User: Which surface of the target does this nanobody cover?

The target, a Cupin 2 conserved barrel domain-containing protein from Actinomycetes: MARTGGRDVLVQKVVIDAGGSSGWHHHPGMVIVAVQSGSVTVWDSDCSREQYGPGLPNGSVFVEHGDEPGLVTSTAGATLYATFVAPSSDPPVFRIEDNPQPCP

The starting nanobody: QVQLVESGGGLVQPGRSLRLSCAASGYDIGDDFIAWYRQAPGKQRELVASITSGGEGYYADSVKGRFTISRDNGKNTVYLQMNSLKPEDTAVYYCNVNIGFYWGQGTQVTVSS

Folding the sequences together gives this model.
Amino acid sequence: MARTGGRDVLVQKVVIDAGGSSGWHHHPGMVIVAVQSGSVTVWDSDCSREQYGPGLPNGSVFVEHGDEPGLVTSTAGATLYATFVAPSSDPPVFRIEDNPQPCP
Amino acid sequence: QVQLVESGGGLVQPGRSLRLSCAASGYDIGDDFIAWYRQAPGKQRELVASITSGGEGYYADSVKGRFTISRDNGKNTVYLQMNSLKPEDTAVYYCNVNIGFYWGQGTQVTVSS
Repeated sequence: MARTGGRDVLVQKVVIDAGGSSGWHHHPGMVIVAVQSGSVTVWDSDCSREQYGPGLPNGSVFVEHGDEPGLVTSTAGATLYATFVAPSSDPPVFRIEDNPQPCP
Repeated sequence: QVQLVESGGGLVQPGRSLRLSCAASGYDIGDDFIAWYRQAPGKQRELVASITSGGEGYYADSVKGRFTISRDNGKNTVYLQMNSLKPEDTAVYYCNVNIGFYWGQGTQVTVSS
């Protein structure tokens, strides 16, 4: 983790087991996610969804812009690398839990 | 399958100490950013402490100077040393890894006379 220019920056490897889910959450700032292996489905609170992963039509990189509830699921499992860019806080905060949405 | 198991909770008198452990299996915690949360009855889950890959700890104002987070990657375990416990520290304590993908079942800490 690094602190610079009023921002906290975290690069984190994220491993999702088959059938895994992030739970509904949002971020205080932008997150850039690269799917190294496997695939994920990214859901918005309006129940729209996109799939990401190597070789998939939408590509293997996606961006969460913050302040919107989202859900990440993986049927077969995935390994991701996520870069979080958040306003500095003490303690640092990169994820904020939300109530379950009507979807999936 | 990733599992986290918290332990070390209990009933203690105010002013005493407890050491919580969070043992991970099926997942190498490595140098991950890891956190302890707590949830008291009728309240939202709150962040208590977090630890960076470099071992730097951060704390909620309510626990600064009393709690210490640490990690032992060789044992794949994260600890929370809780000193000078107060009744308001009463809660279920949860560890969290993988930025919220994995939570333990929680361990109850009760501080009462």

Reply: It covers a strand running through target L10, Q12, V14 and V15, nearby F84, and loop residues including M1, D17, S22 and the stretch from D90 to R95. Numbering is sequential along each chain, not by an antibody scheme. All structures and binding effects here are computed, not measured in a laboratory.

Each trial is compared with the template, the best design so far. Substitutions are always in the binder.

User: What do N98S and I99K do together in CDR3?

Reply: Predicted binding is far weaker. S98 keeps the hydrogen bond to the target's V15 backbone but loses V14. K99 touches target F84 and F94, giving up isoleucine's contacts with L10, Q12 and R95. A charge may suit this largely hydrophobic patch poorly, though either substitution could be responsible.

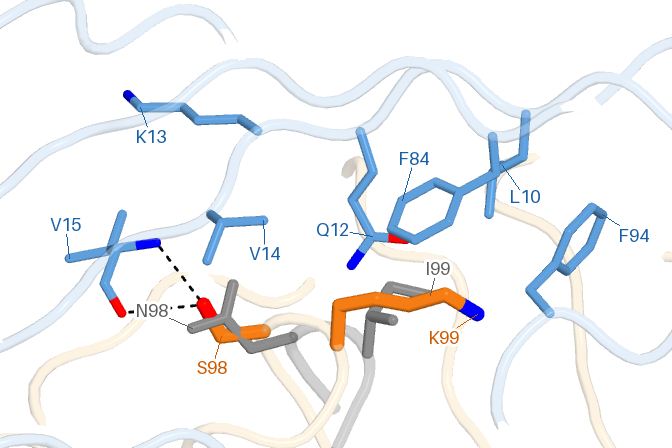
N98S and I99K near target V14, V15, F84 and F94, with old side chains gray, new ones orange and target residues blue. Each close-up shows one of several predicted models, with close polar atoms joined by dashes; the text goes by what most predictions agree on, which may be fewer bonds.

User: What about F33Y in CDR1 with I99V?

Reply: Predicted binding is about the same, so the template stays. Y33, like phenylalanine, rests against target L10 and F94. The shorter V99 retains target Q12, F84 and the backbone hydrogen bond to R95. Both substitutions largely preserve hydrophobic character, which may explain the tolerance.

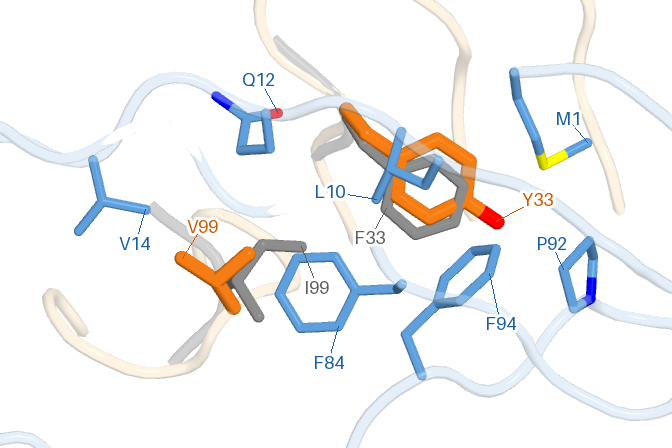
F33Y and I99V beside target L10, Q12, F84 and F94.

User: And F101N in CDR3?

Reply: There is no clear predicted change, and it is not kept. Phenylalanine lies against target V14, I16, S21 and S22. Asparagine retains only S22 but hydrogen-bonds to target R95, as does the backbone of binder G100. New polar contacts may offset the lost packing.

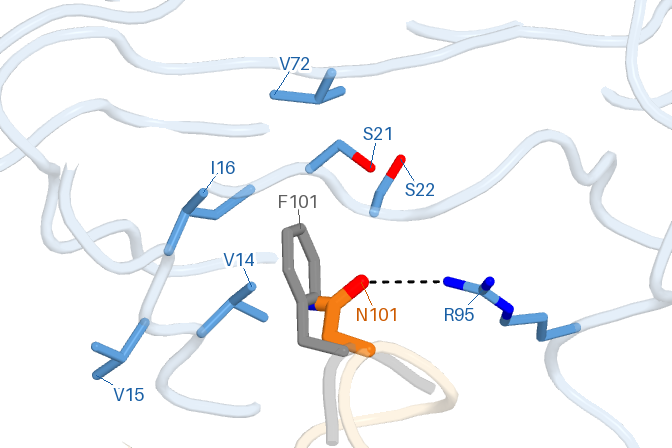
F101N among target V14, I16, S22 and R95.

User: How does F101I compare?

Reply: It is predicted to bind better and becomes the template. Isoleucine touches only target S22, while binder Y102 gains contact with target V15. A compact hydrophobic side chain may let the loop settle more comfortably than the ring does, although the contacts alone do not establish that.

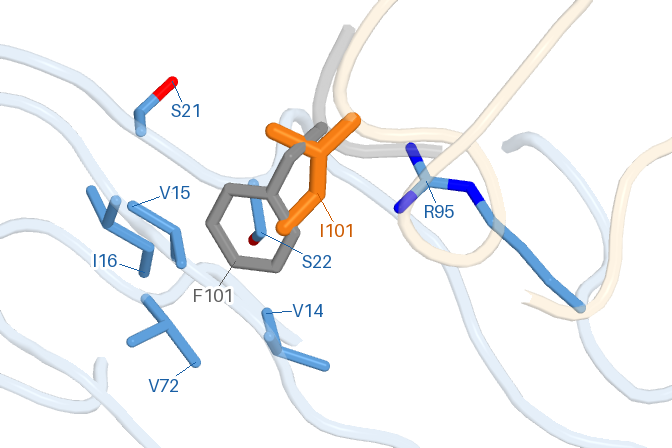
F101I near target V14, V15 and S22.

User: What happens with I99N?

Reply: It brings a predicted loss. Of isoleucine's target partners, L10, Q12, F84 and R95, asparagine keeps only F84. The backbone hydrogen bond from binder F33 to target Q12 also disappears. An amide is similar in size, but probably too polar for this patch.

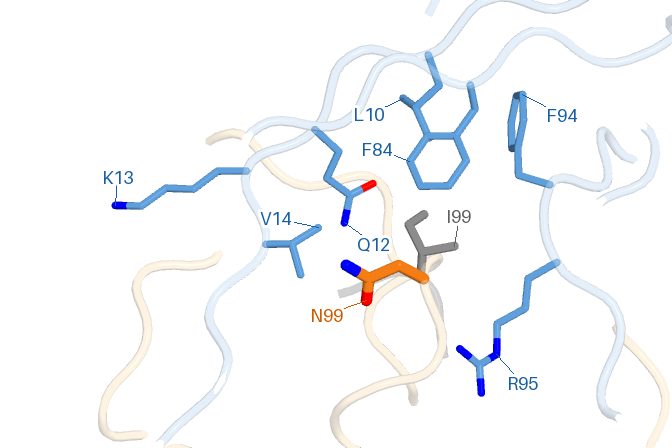
I99N facing target L10, Q12, F84 and R95.

User: What does D32F do in CDR1?

Reply: The design is predicted to bind far more weakly. Aspartate hydrogen-bonds to target Q12, whereas phenylalanine only leans against Q12 and K13. A bulky nonpolar ring seems a poor partner for these polar residues.

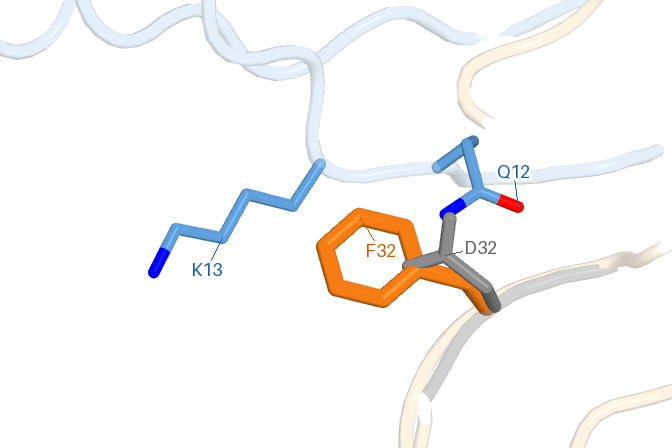
D32F next to target Q12 and K13.

User: And D32N?

Reply: Predicted binding is weaker, even though asparagine keeps the hydrogen bond to target Q12. Both substitutions at this position remove a negative charge near target K13, so electrostatics may matter, although no salt bridge appears there.

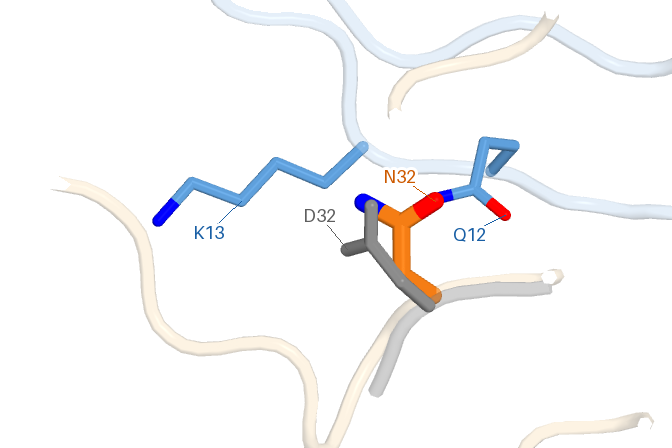
D32N alongside target Q12 and K13.

User: How does Y58W in CDR2 fare?

Reply: It gives a large predicted loss. Tyrosine sits against target M1, P91 and P92, and tryptophan exchanges P91 for R3. The salt bridge between binder K64 and target D90 breaks too. Aromatic rings stack well on prolines, but the larger one may displace this edge of the interface.

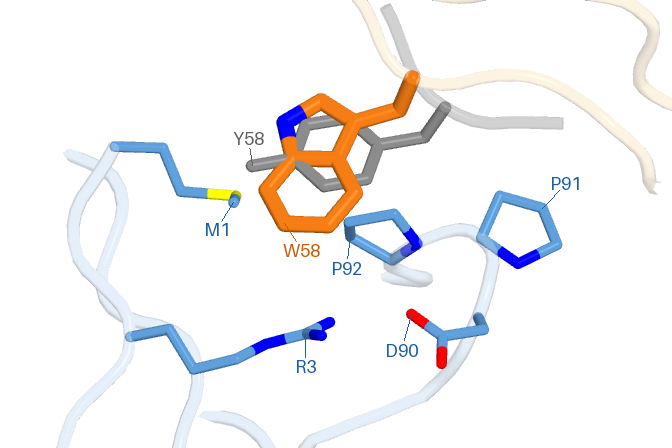
Y58W among target M1, R3, P91 and P92.

User: What about S50N in CDR2 with Y102F in CDR3?

Reply: The pair is predicted to bind more tightly, and both enter the template. Serine only grazes the target, while the longer N50 hydrogen-bonds to its P92 backbone. F102 loses tyrosine's hydrogen bonds to the backbone of target V15 and D17. The new bond at position 50 is a plausible source of the gain, but neither substitution is isolated.

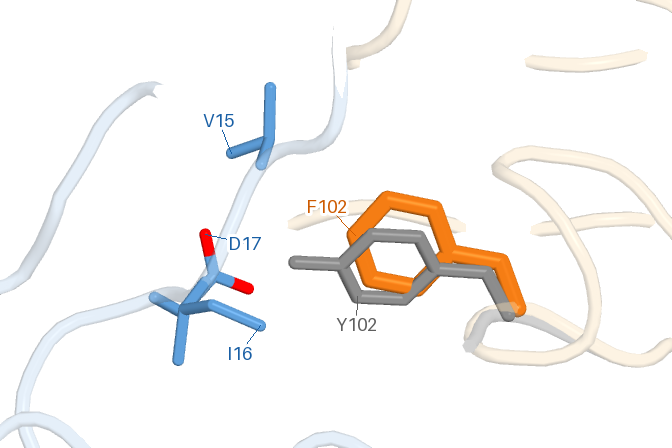
Y102F beside target V15, I16 and D17.

User: What does F102T do?

Reply: It is predicted to bind worse. Phenylalanine just brushes target V15 and D17, and threonine makes no lasting contact. Binder I99 also loses target Q12 and R95, suggesting that a ring at 102 helps hold CDR3 in position.

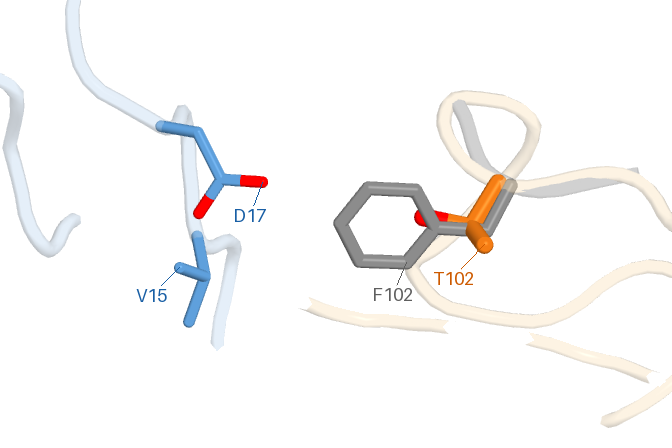
F102T near target V15 and D17.

User: And Y59R in CDR2?

Reply: The result is a predicted loss. Both side chains only skim target D90 and P91, and arginine forms no salt bridge with the aspartate. Farther away, binder D32 loses some contact with target Q12. The local contacts do not explain this outcome.

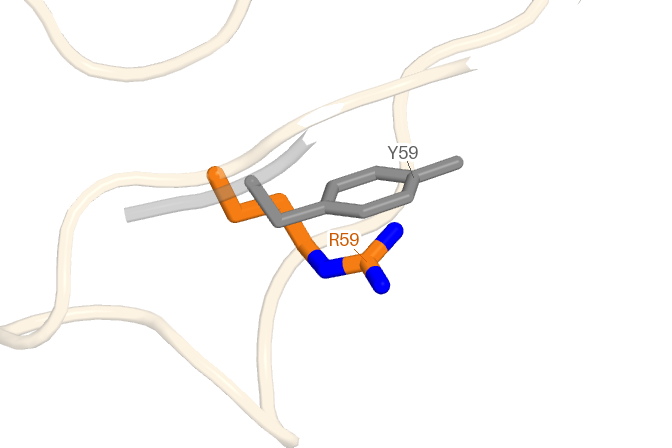
Y59R, with no target residue close enough to be drawn.

User: What happens with G100A in CDR3?

Reply: Predicted binding is weaker. Glycine hardly reaches target R95 and E97, while alanine makes contact with R95. That added contact does not pay off, perhaps because the loop needs a backbone shape that glycine adopts more easily.

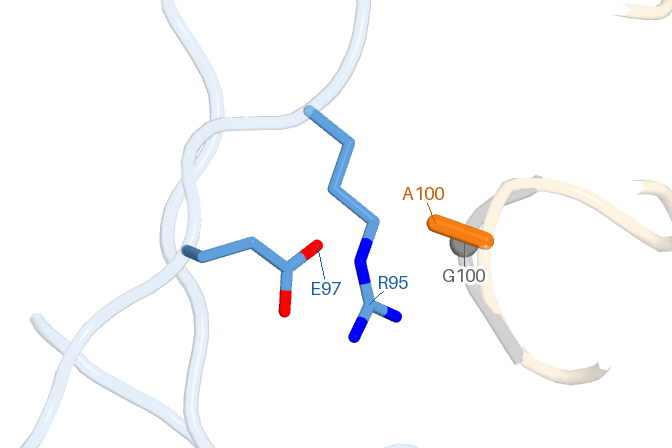
G100A near target R95 and E97.

User: How about N98G?

Reply: It is predicted to bind more weakly. Asparagine touches target V15 and hydrogen-bonds to its backbone, whereas glycine merely grazes V14. Removing the side chain probably loosens the loop's hold on the strand edge.

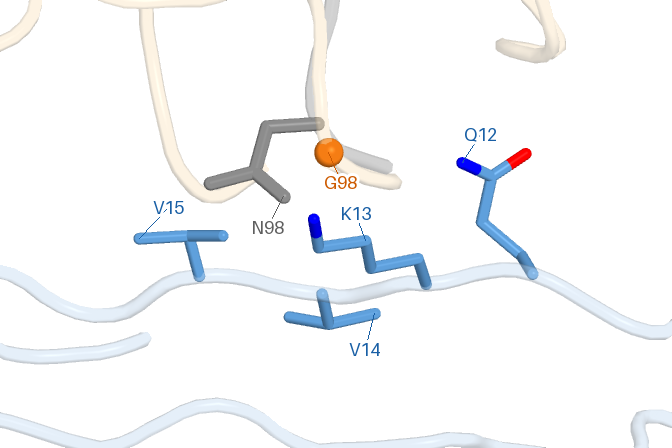
N98G along target K13, V14 and V15.

User: What does F33L do?

Reply: Predicted binding is essentially unchanged, and the template keeps phenylalanine. Leucine loses target P92 but retains L10, F94 and the backbone hydrogen bond to Q12. Hydrophobic bulk appears sufficient here without an aromatic ring.

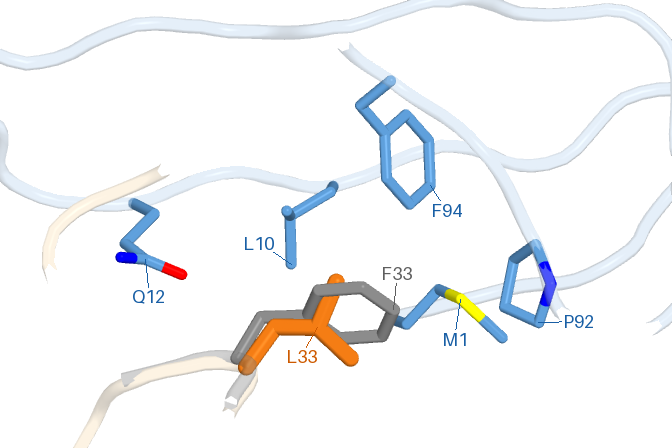
F33L between target L10, P92 and F94.

User: What if N50S and I101F restore those two starting residues?

Reply: The design is predicted to bind far worse. S50 loses the hydrogen bond to the target's P92 backbone, and binder F33 loses P92 as well. F101 regains target V14, I16 and S21, evidently without compensating. This fits the earlier gains, but does not separate the two effects.

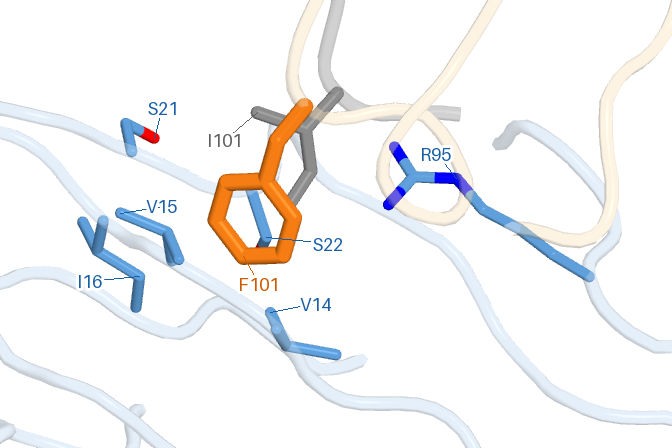
I101F among target V14, I16, S21 and S22.

User: And F102H?

Reply: It gives a predicted gain and joins the template. Where phenylalanine makes only a glancing contact, histidine hydrogen-bonds to the target's V15 backbone. Binder N98 adds a hydrogen bond to the backbone of target K13, and binder V2 regains its bond to target D17. A polar ring may both support the loop and satisfy the strand edge.

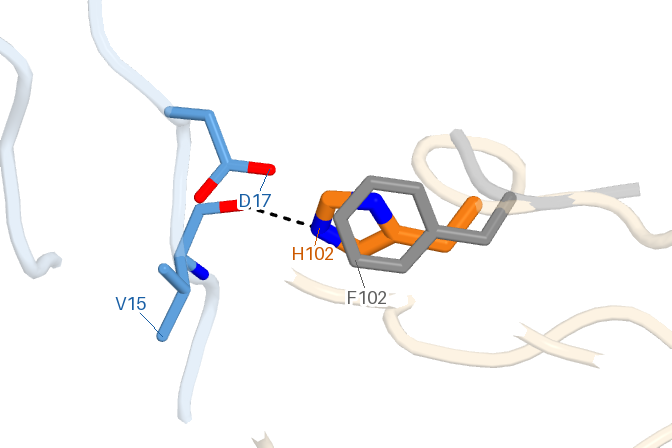
F102H beside target V15 and D17.

User: What is the effect of I99G?

Reply: The predicted loss is large. Isoleucine nestles against target L10, Q12, F84, F94 and R95, while glycine leaves that space almost empty. Binder N98 and H102 also lose their hydrogen bonds to target K13 and V15, respectively. I99 therefore seems to anchor the surrounding loop.

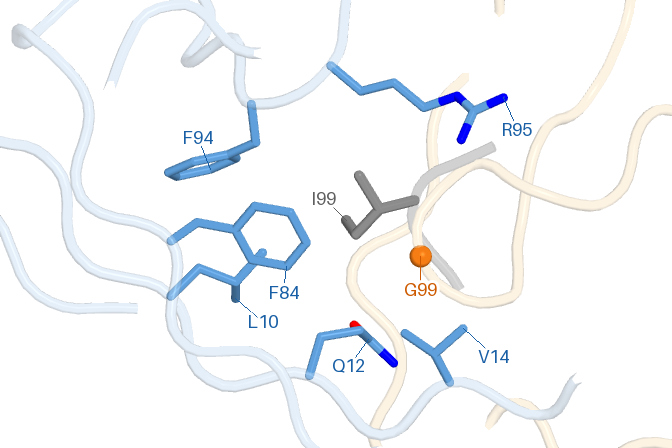
I99G facing target L10, F84, F94 and R95.

User: How does F33N fare?

Reply: Predicted binding is much weaker. Asparagine keeps target L10 and the backbone hydrogen bond to Q12, but loses F94. Binder N50 and T52 also let go of target P92 and M1. Since leucine is tolerated, the likely cause is lost hydrophobic packing.

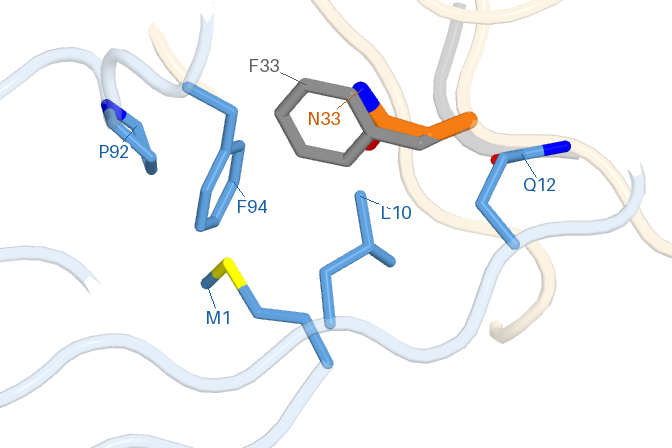
F33N near target L10, Q12 and F94.

User: Which design is best overall?

Reply: The one carrying S50N, F101I and Y102H, the last reached by way of phenylalanine. It is predicted to bind far better than the start, with a confidently modelled interface.

Its sequence: QVQLVESGGGLVQPGRSLRLSCAASGYDIGDDFIAWYRQAPGKQRELVANITSGGEGYYADSVKGRFTISRDNGKNTVYLQMNSLKPEDTAVYYCNVNIGIHWGQGTQVTVSS

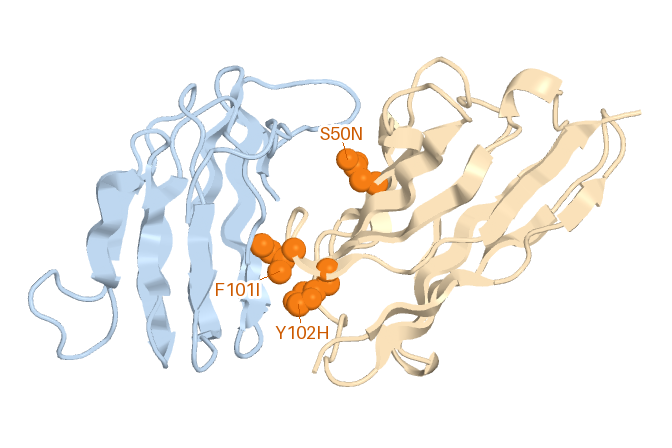
The final complex, with the target pale blue, the binder pale orange and side chains that differ from the start as orange spheres.

User: What does this target want from a binder?

Reply: The predictions favor a hydrophobic center with polar contacts around it. Binder position 99 suits a branched nonpolar side chain against target L10, F84 and F94, and position 33 suits phenylalanine or leucine against L10 and F94.

Along the target strand, they favor binder D32 at Q12, with binder N98 and H102 hydrogen-bonding to the exposed backbone. At the target's proline loop, they favor binder Y58 against P91 and P92, accompanied in the best design by binder N50 bonding to the P92 backbone and binder K64 pairing with D90. Within CDR3, glycine is preferred at 100 and isoleucine at 101.

They argue against asparagine at binder 33 or 99, glycine at 98 or 99, and removing the charge at 32. Tryptophan at 58, arginine at 59 and threonine at 102 also weaken predicted binding. Extra contacts, as with alanine at 100 or phenylalanine at 101, do not guarantee a predicted gain.